# Reshaping a nanobody against an Endozoicomonadaceae cupin domain

A phenylalanine on one strand of this Endozoicomonadaceae cupin domain protein sits amid the binder's CDR1 and CDR3 side chains. The binder is a 116-residue nanobody. All structures and binding changes here are a model's predictions, not experimental observations.

Target sequence: MIKVRKWPLLLIFTCNIVLATEDEASTQSDPLDAVIAAPDSHKVLLENESVRVLRVIIEPGVKEPVHIHKASSVMIVDQPAQIKYYGESDQLIFMTKPTDGKSHQNPQWLDPEGLHSVENIDNKVYKAYRIEIKE

Starting nanobody: QVQLQESGGGLVQAGGSLRLSCVASGRTFSDLVMVWFRQAPGKERKFVAAIDDGRTNYAESVKGRFTISRDNAKNTVHLQMNSLKPEDTAVYYCHSKDTYTLGSYWGKGTQVTVSS

Numbering is sequential along each chain, not by an antibody scheme. Mutations are always in the binder, and each step builds on the current lead, initially the starting design.

## 1. Positions 31, 98 and 104

Mutating aspartate 31 to glutamate, aspartate 98 to isoleucine and serine 104 to tyrosine gives a large predicted loss. The model cannot place this variant reliably. Both aspartates are peripheral in the lead, whereas CDR3's Ser104 pairs backbone to backbone with target Trp109 and Asp111. A bulky ring may disturb that pairing.

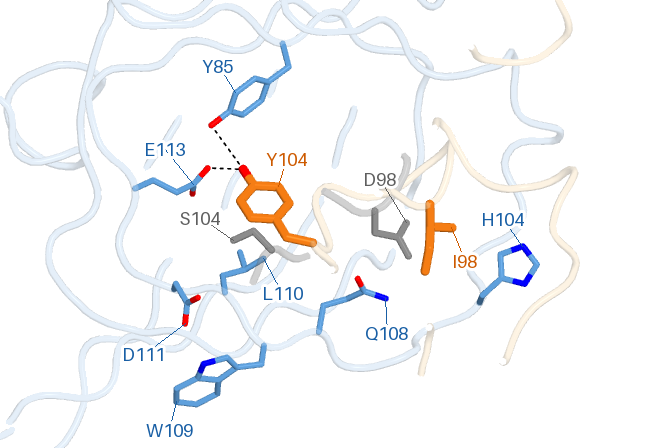
Serine 104 to tyrosine and aspartate 98 to isoleucine near target Gln108, Trp109 and Asp111, with old side chains gray, new ones orange and target residues blue. Dashes in these pictures mark polar contacts in a single prediction; only those that persist from model to model count as bonds in the text.

## 2. Positions 57, 103 and 104

With asparagine 57 to leucine, glycine 103 to glutamine and serine 104 to methionine, the design scores far below the lead in predicted binding. No dependable complex emerges. Leucine's side chain cannot replace the hydrogen bond from CDR2's Asn57 to the target's Ile93 backbone, and the larger CDR3 residues may crowd target Gln108 to Asp111.

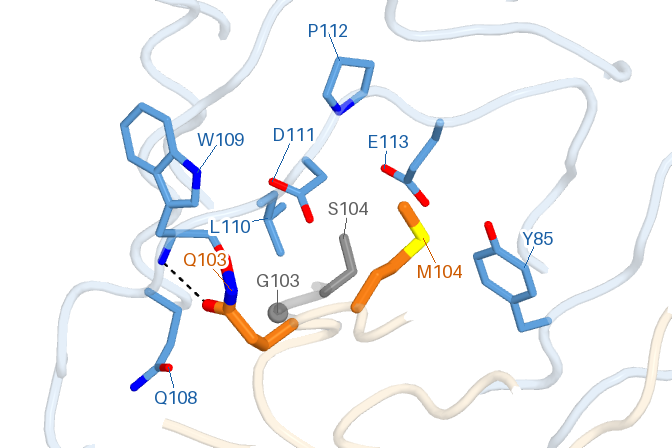
Serine 104 to methionine and glycine 103 to glutamine beside target Gln108, Trp109 and Leu110.

## 3. Positions 53 and 101

Changing aspartate 53 to asparagine and threonine 101 to asparagine is expected to reduce affinity. The binding mode becomes uncertain. The first mutation removes the charge behind CDR2's salt bridge to target Lys97. The second puts a more polar group where threonine rests against target Val77, Gln105 and Gln108. Either could contribute.

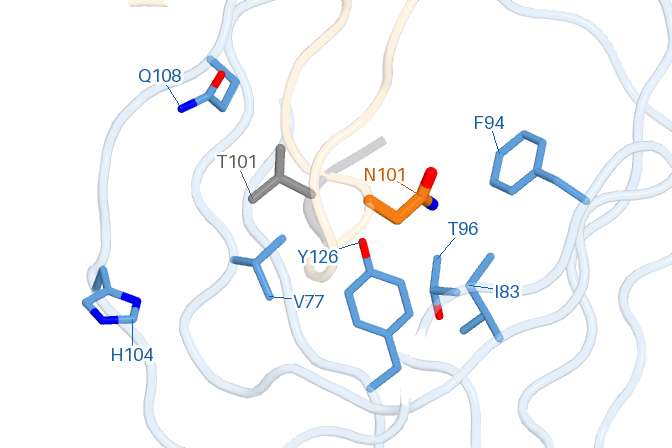
Threonine 101 to asparagine near target Val77, His104 and Gln108.

## 4. Positions 98, 102 and 104

Aspartate 98 to histidine, leucine 102 to methionine and serine 104 to phenylalanine bring a steep predicted loss. The variant has no trustworthy placement. The lead's Leu102 nestles against target Ile83 and Phe94, where flexible methionine may fit less well, but the second aromatic tried at binder position 104 is also suspect.

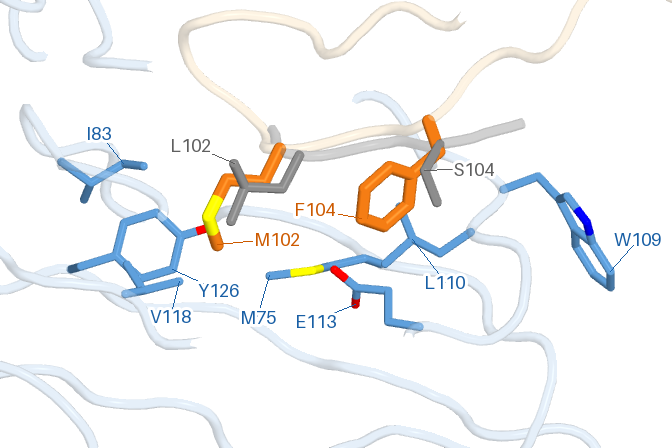
Leucine 102 to methionine and serine 104 to phenylalanine near target Ile83, Trp109 and Leu110.

## 5. Positions 55 and 102

Pairing arginine 55 to isoleucine with leucine 102 to glycine is expected to reduce affinity sharply. The complex is left unresolved. CDR2's Arg55 only grazes target Met95, so the likelier cause is glycine, which removes the side chain covering target Ile83 and Phe94 and makes CDR3 more flexible.

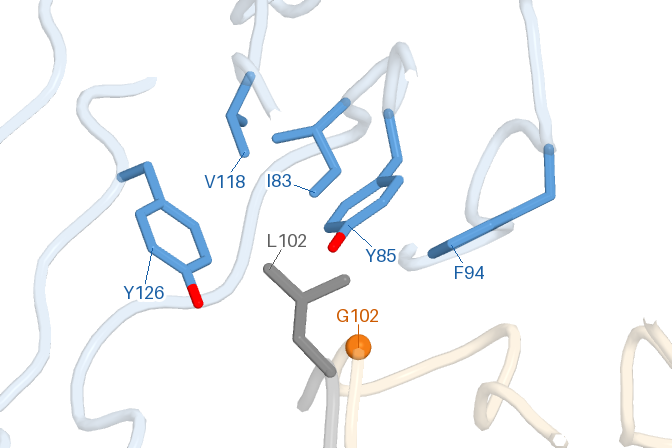
Leucine 102 to glycine near target Ile83 and Phe94.

## 6. Positions 33, 97 and 105

Valine 33 to proline, lysine 97 to glutamine and tyrosine 105 to phenylalanine produce a large predicted loss. No reliable arrangement is found. The binder's Val33 and Lys97 both lean on target Phe94, and the lysine also meets target Tyr85 and Glu113. Proline may distort CDR1, and glutamine cannot keep the salt bridge to that glutamate. Phenylalanine retains the ring that lies against target Trp109.

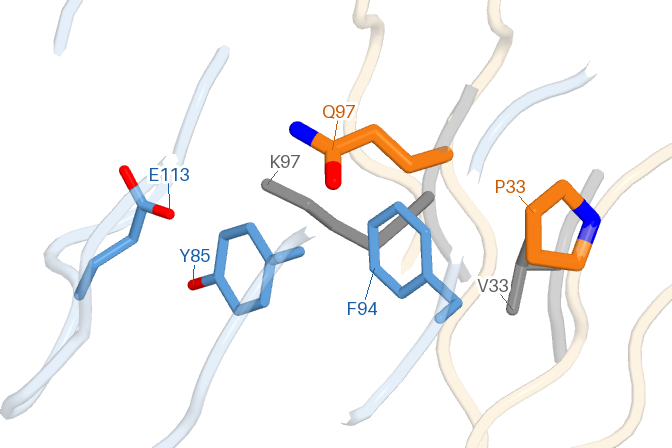
Lysine 97 to glutamine and valine 33 to proline near target Tyr85, Phe94 and Glu113.

## 7. Positions 98, 100 and 104

A variant carrying aspartate 98 to glutamate, tyrosine 100 to lysine and serine 104 to valine scores well below the lead in modelled affinity. Its orientation is uncertain. Lysine replaces the ring resting on target His104. Even valine may be too large at binder position 104, though these effects cannot be separated.

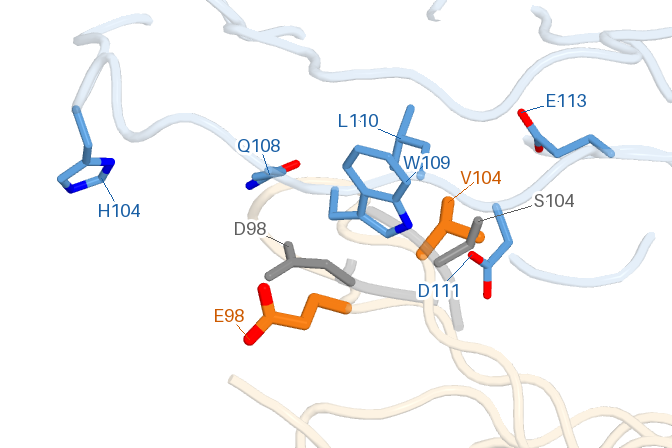
Serine 104 to valine and aspartate 98 to glutamate near target Gln108, Trp109 and Asp111.

## 8. Positions 55 and 57

For arginine 55 to lysine and asparagine 57 to glycine, the predicted loss is large. The model settles on no clear complex. Lysine preserves the charge, while glycine removes the side chain beside the target's Ile93 backbone, suggesting that CDR2 benefits from a hydrogen-bonding group there.

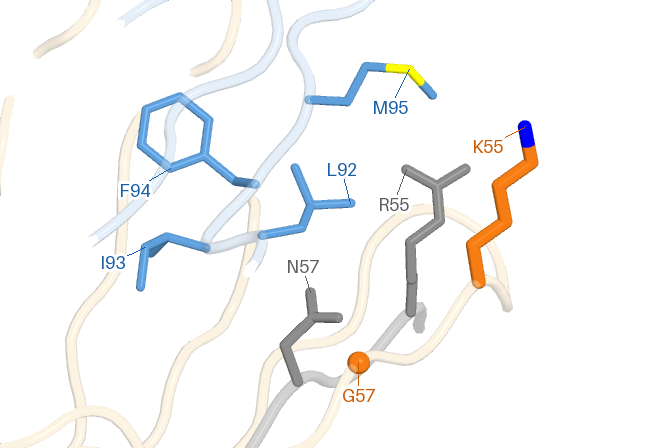
Asparagine 57 to glycine and arginine 55 to lysine along target Leu92 to Met95.

## 9. Positions 101 and 104

Threonine 101 to tyrosine with serine 104 to tryptophan is expected to reduce affinity. New contacts cannot be assigned with confidence. Large rings may crowd CDR3 near target Val77 and Trp109, but the contacts do not explain why this loss is milder than earlier ones involving binder position 104.

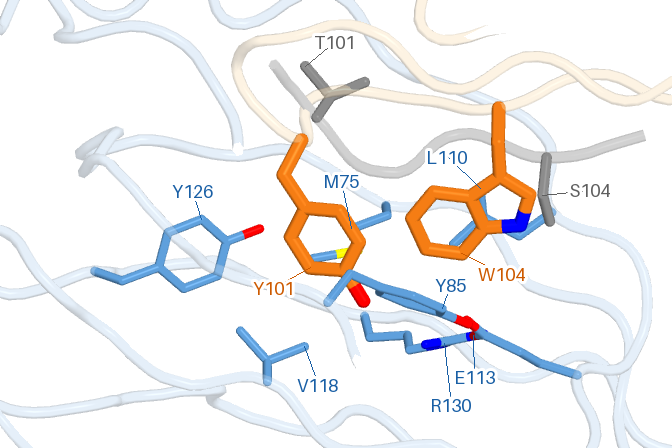
Threonine 101 to tyrosine and serine 104 to tryptophan near target Met75, Leu110 and Tyr126.

## 10. Positions 27 and 102

Arginine 27 to tryptophan and leucine 102 to asparagine lead to a heavy predicted loss. The interface is poorly defined. CDR1's Arg27 only skims target Gln108. Asparagine is close to leucine in size but polar, probably a poor match for the hydrophobic Ile83 and Phe94 of the target.

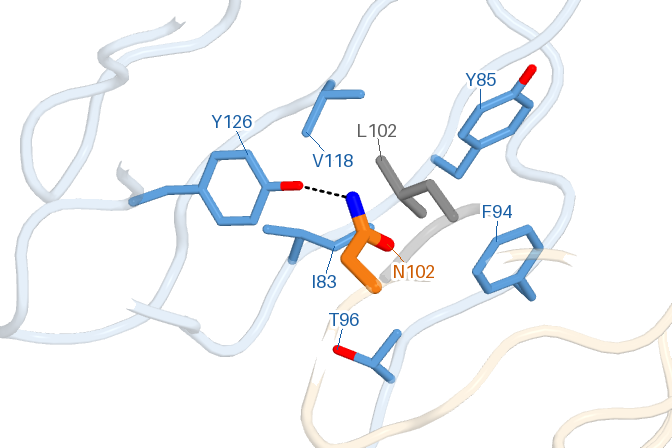
Leucine 102 to asparagine near target Ile83, Phe94 and Tyr126.

## 11. Positions 31, 98 and 105

Aspartate 31 to threonine, aspartate 98 to asparagine and tyrosine 105 to valine leave predicted affinity about level. Neither replacement for aspartate holds a lasting contact. Valine gives up tyrosine's packing on target Trp109 and merely brushes Asp111, while the binder's Leu102 gains contact with target Met75. The tyrosine ring appears dispensable, but these mutations are not carried forward.

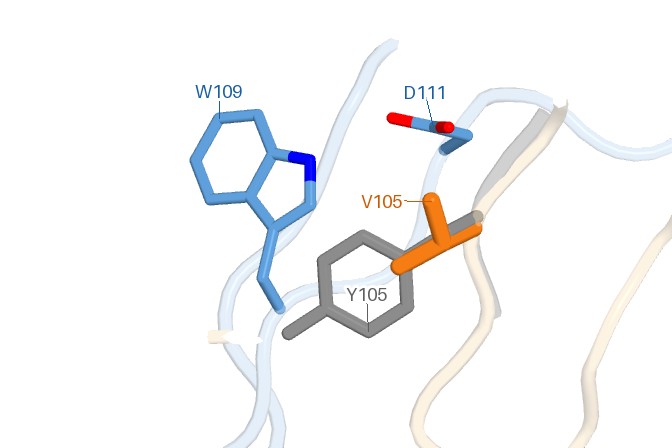
Tyrosine 105 to valine beside target Trp109 and Asp111.

## 12. Positions 35 and 57

Valine 35 to proline and asparagine 57 to threonine give a large predicted gain, and this design becomes the current lead. Proline sits against target Ile93, which valine scarcely reached. Threonine trades the hydrogen bond to the target's Ile93 backbone for one to Leu92 and packs against Gln91. Its hydroxyl and methyl suit both jobs.

The binder's Phe47 gains a backbone hydrogen bond to target Glu88, and its Asp52 now contacts target Phe94 and the Met95 backbone. Salt bridges from binder Lys46 to target Glu88 and binder Asp53 to target Lys97 disappear, as does binder Thr101's contact with target Val77. A closer fit along the strand may outweigh these losses, though neither mutation is tested alone.

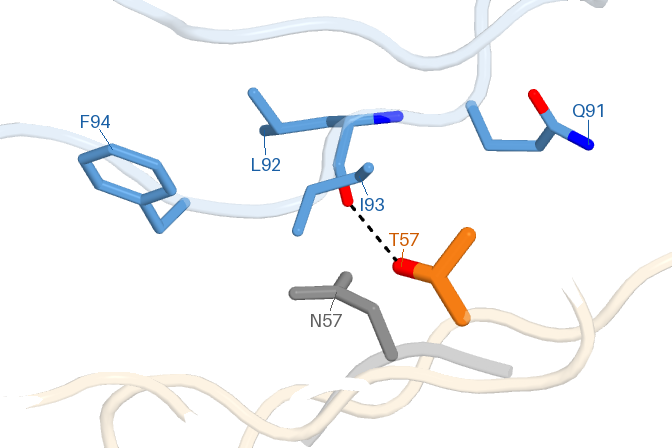
Asparagine 57 to threonine along target Gln91, Leu92 and Ile93.

## 13. Positions 97, 101 and 105

Lysine 97 to valine, threonine 101 to leucine and tyrosine 105 to lysine are expected to enhance affinity, and all three join the current lead. Valine keeps contact with target Phe94 while giving up Tyr85 and the Glu113 salt bridge. Leucine sacrifices threonine's hydrogen bond to target Gln108 but spreads across Val77, His104, Asn106 and Gln108. Lysine exchanges packing on target Trp109 for a salt bridge with Asp111.

Binder Arg27 releases target Gln105, and binder Thr99 leaves target Phe94. Broader packing and the new charge pair plausibly compensate.

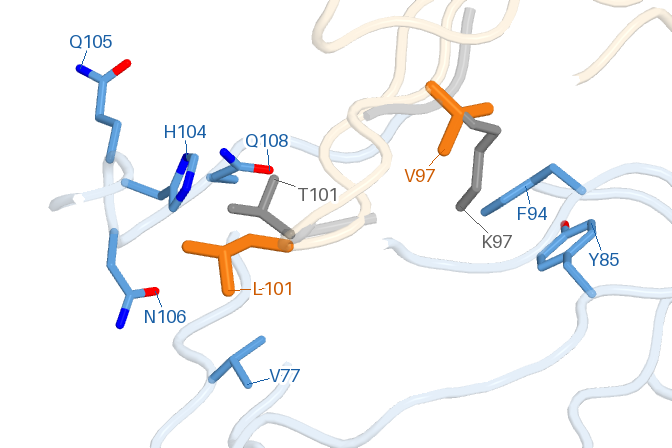
Threonine 101 to leucine and lysine 97 to valine near target Val77, Phe94, His104 and Gln108.

## 14. Positions 55, 103 and 104

With arginine 55 to tryptophan, glycine 103 to phenylalanine and serine 104 to phenylalanine, predicted binding scores far below the current lead. Tryptophan covers target Leu92 to Phe94 but loses arginine's hydrogen bond to the Leu92 backbone. Binder position 103 loses its backbone bond to target Gln108. Binder Phe104 touches target Phe94, Gln108 and Leu110, abandoning the pairing with Trp109 and Asp111.

Binder Lys46 regains its salt bridge and Leu102 finds new partners, but the Phe47 and Asp52 contacts gained in step 12 vanish. Added packing apparently cannot replace the lost hydrogen bonds.

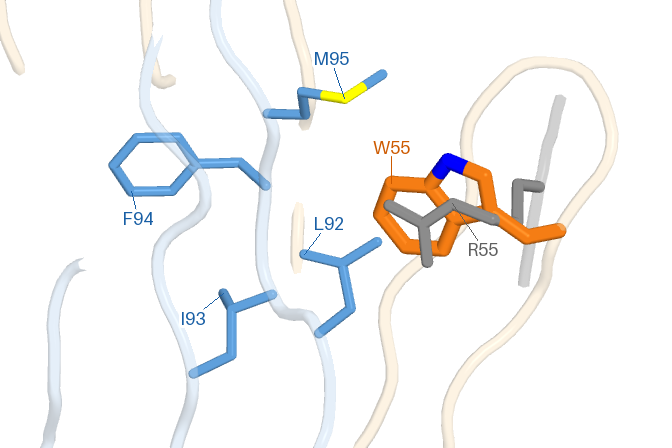
Arginine 55 to tryptophan along target Leu92, Ile93 and Phe94.

## 15. Positions 33, 55 and 104

Valine 33 to isoleucine, arginine 55 to isoleucine and serine 104 to leucine cause a large predicted loss. The model finds no convincing placement. Isoleucine adds bulk against target Phe94 and, in place of arginine, offers no side-chain hydrogen bond to the target's Leu92 backbone. Leucine may again upset CDR3's backbone pairing.

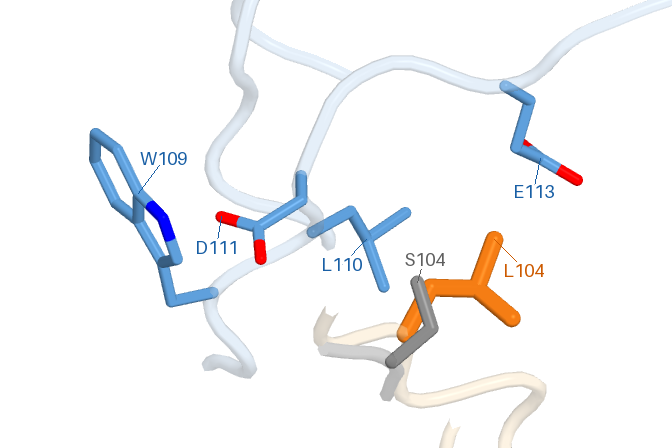
Serine 104 to leucine beside target Trp109, Leu110 and Asp111.

## 16. Positions 30, 57 and 100

Serine 30 to alanine, threonine 57 to proline and tyrosine 100 to threonine are expected to reduce affinity greatly. Alanine, like serine, only grazes target Lys97. Proline loses the bond to the target's Leu92 backbone, and threonine fails to keep tyrosine's contacts with target Lys97 and His104. Binder Arg55, Thr99 and Leu101 also lose their holds on target Leu92, Lys97 and Val77, respectively, suggesting that both CDR2 and CDR3 loosen.

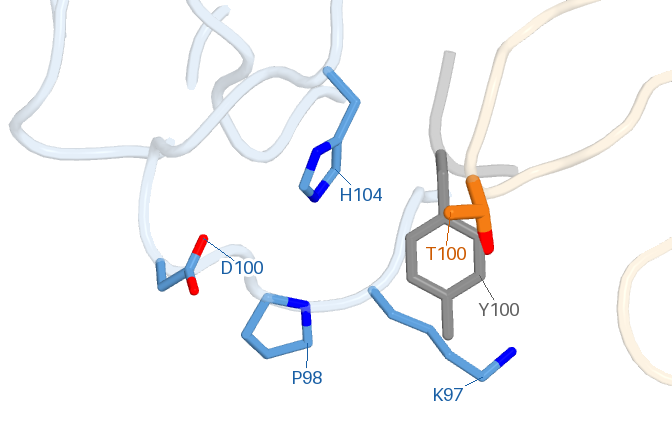
Tyrosine 100 to threonine near target Lys97, Pro98 and His104.

## What this target wants

The best design comes from step 13 and carries Pro35, Thr57, Val97, Leu101 and Lys105. It scores far above the start in predicted binding, with a confidently modelled interface.

Final nanobody: QVQLQESGGGLVQAGGSLRLSCVASGRTFSDLVMPWFRQAPGKERKFVAAIDDGRTTYAESVKGRFTISRDNAKNTVHLQMNSLKPEDTAVYYCHSVDTYLLGSKWGKGTQVTVSS

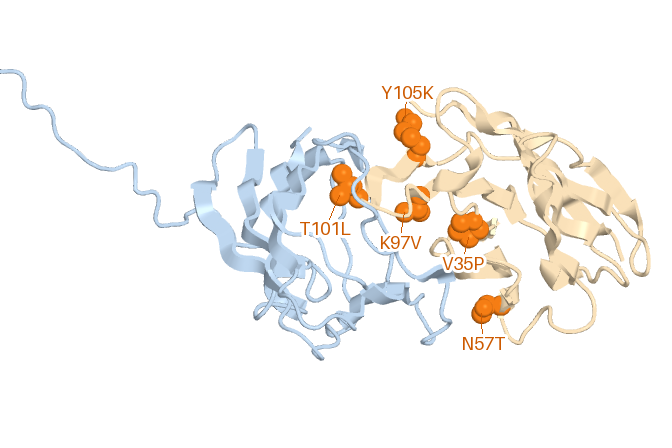
The final complex, with the target pale blue, the binder pale orange and side chains that differ from the start as orange spheres.

The predictions favor compact hydrophobic cover for the target's Ile93 and Phe94: binder Pro35, Phe47 and Ala50 on the former, and Val33, Val97 and Leu102 on the latter. Leu102 also reaches target Met75 and Ile83, and Leu101 covers Val77. Binder Asp52, Arg55 and Thr57 supply hydrogen bonds to the target backbone at Met95 and Leu92, while Tyr100 lays a ring against target Lys97 and His104.

Along target Gln108 to Pro112, the predictions favor backbone bonding through small Gly103 and Ser104 and framework Trp106, with positive Lys105 facing target Asp111. They disfavor bulk at binder positions 103 and 104, replacing Leu102, and removing the polar side chain at 57. Because every step combines mutations, these preferences remain inferences.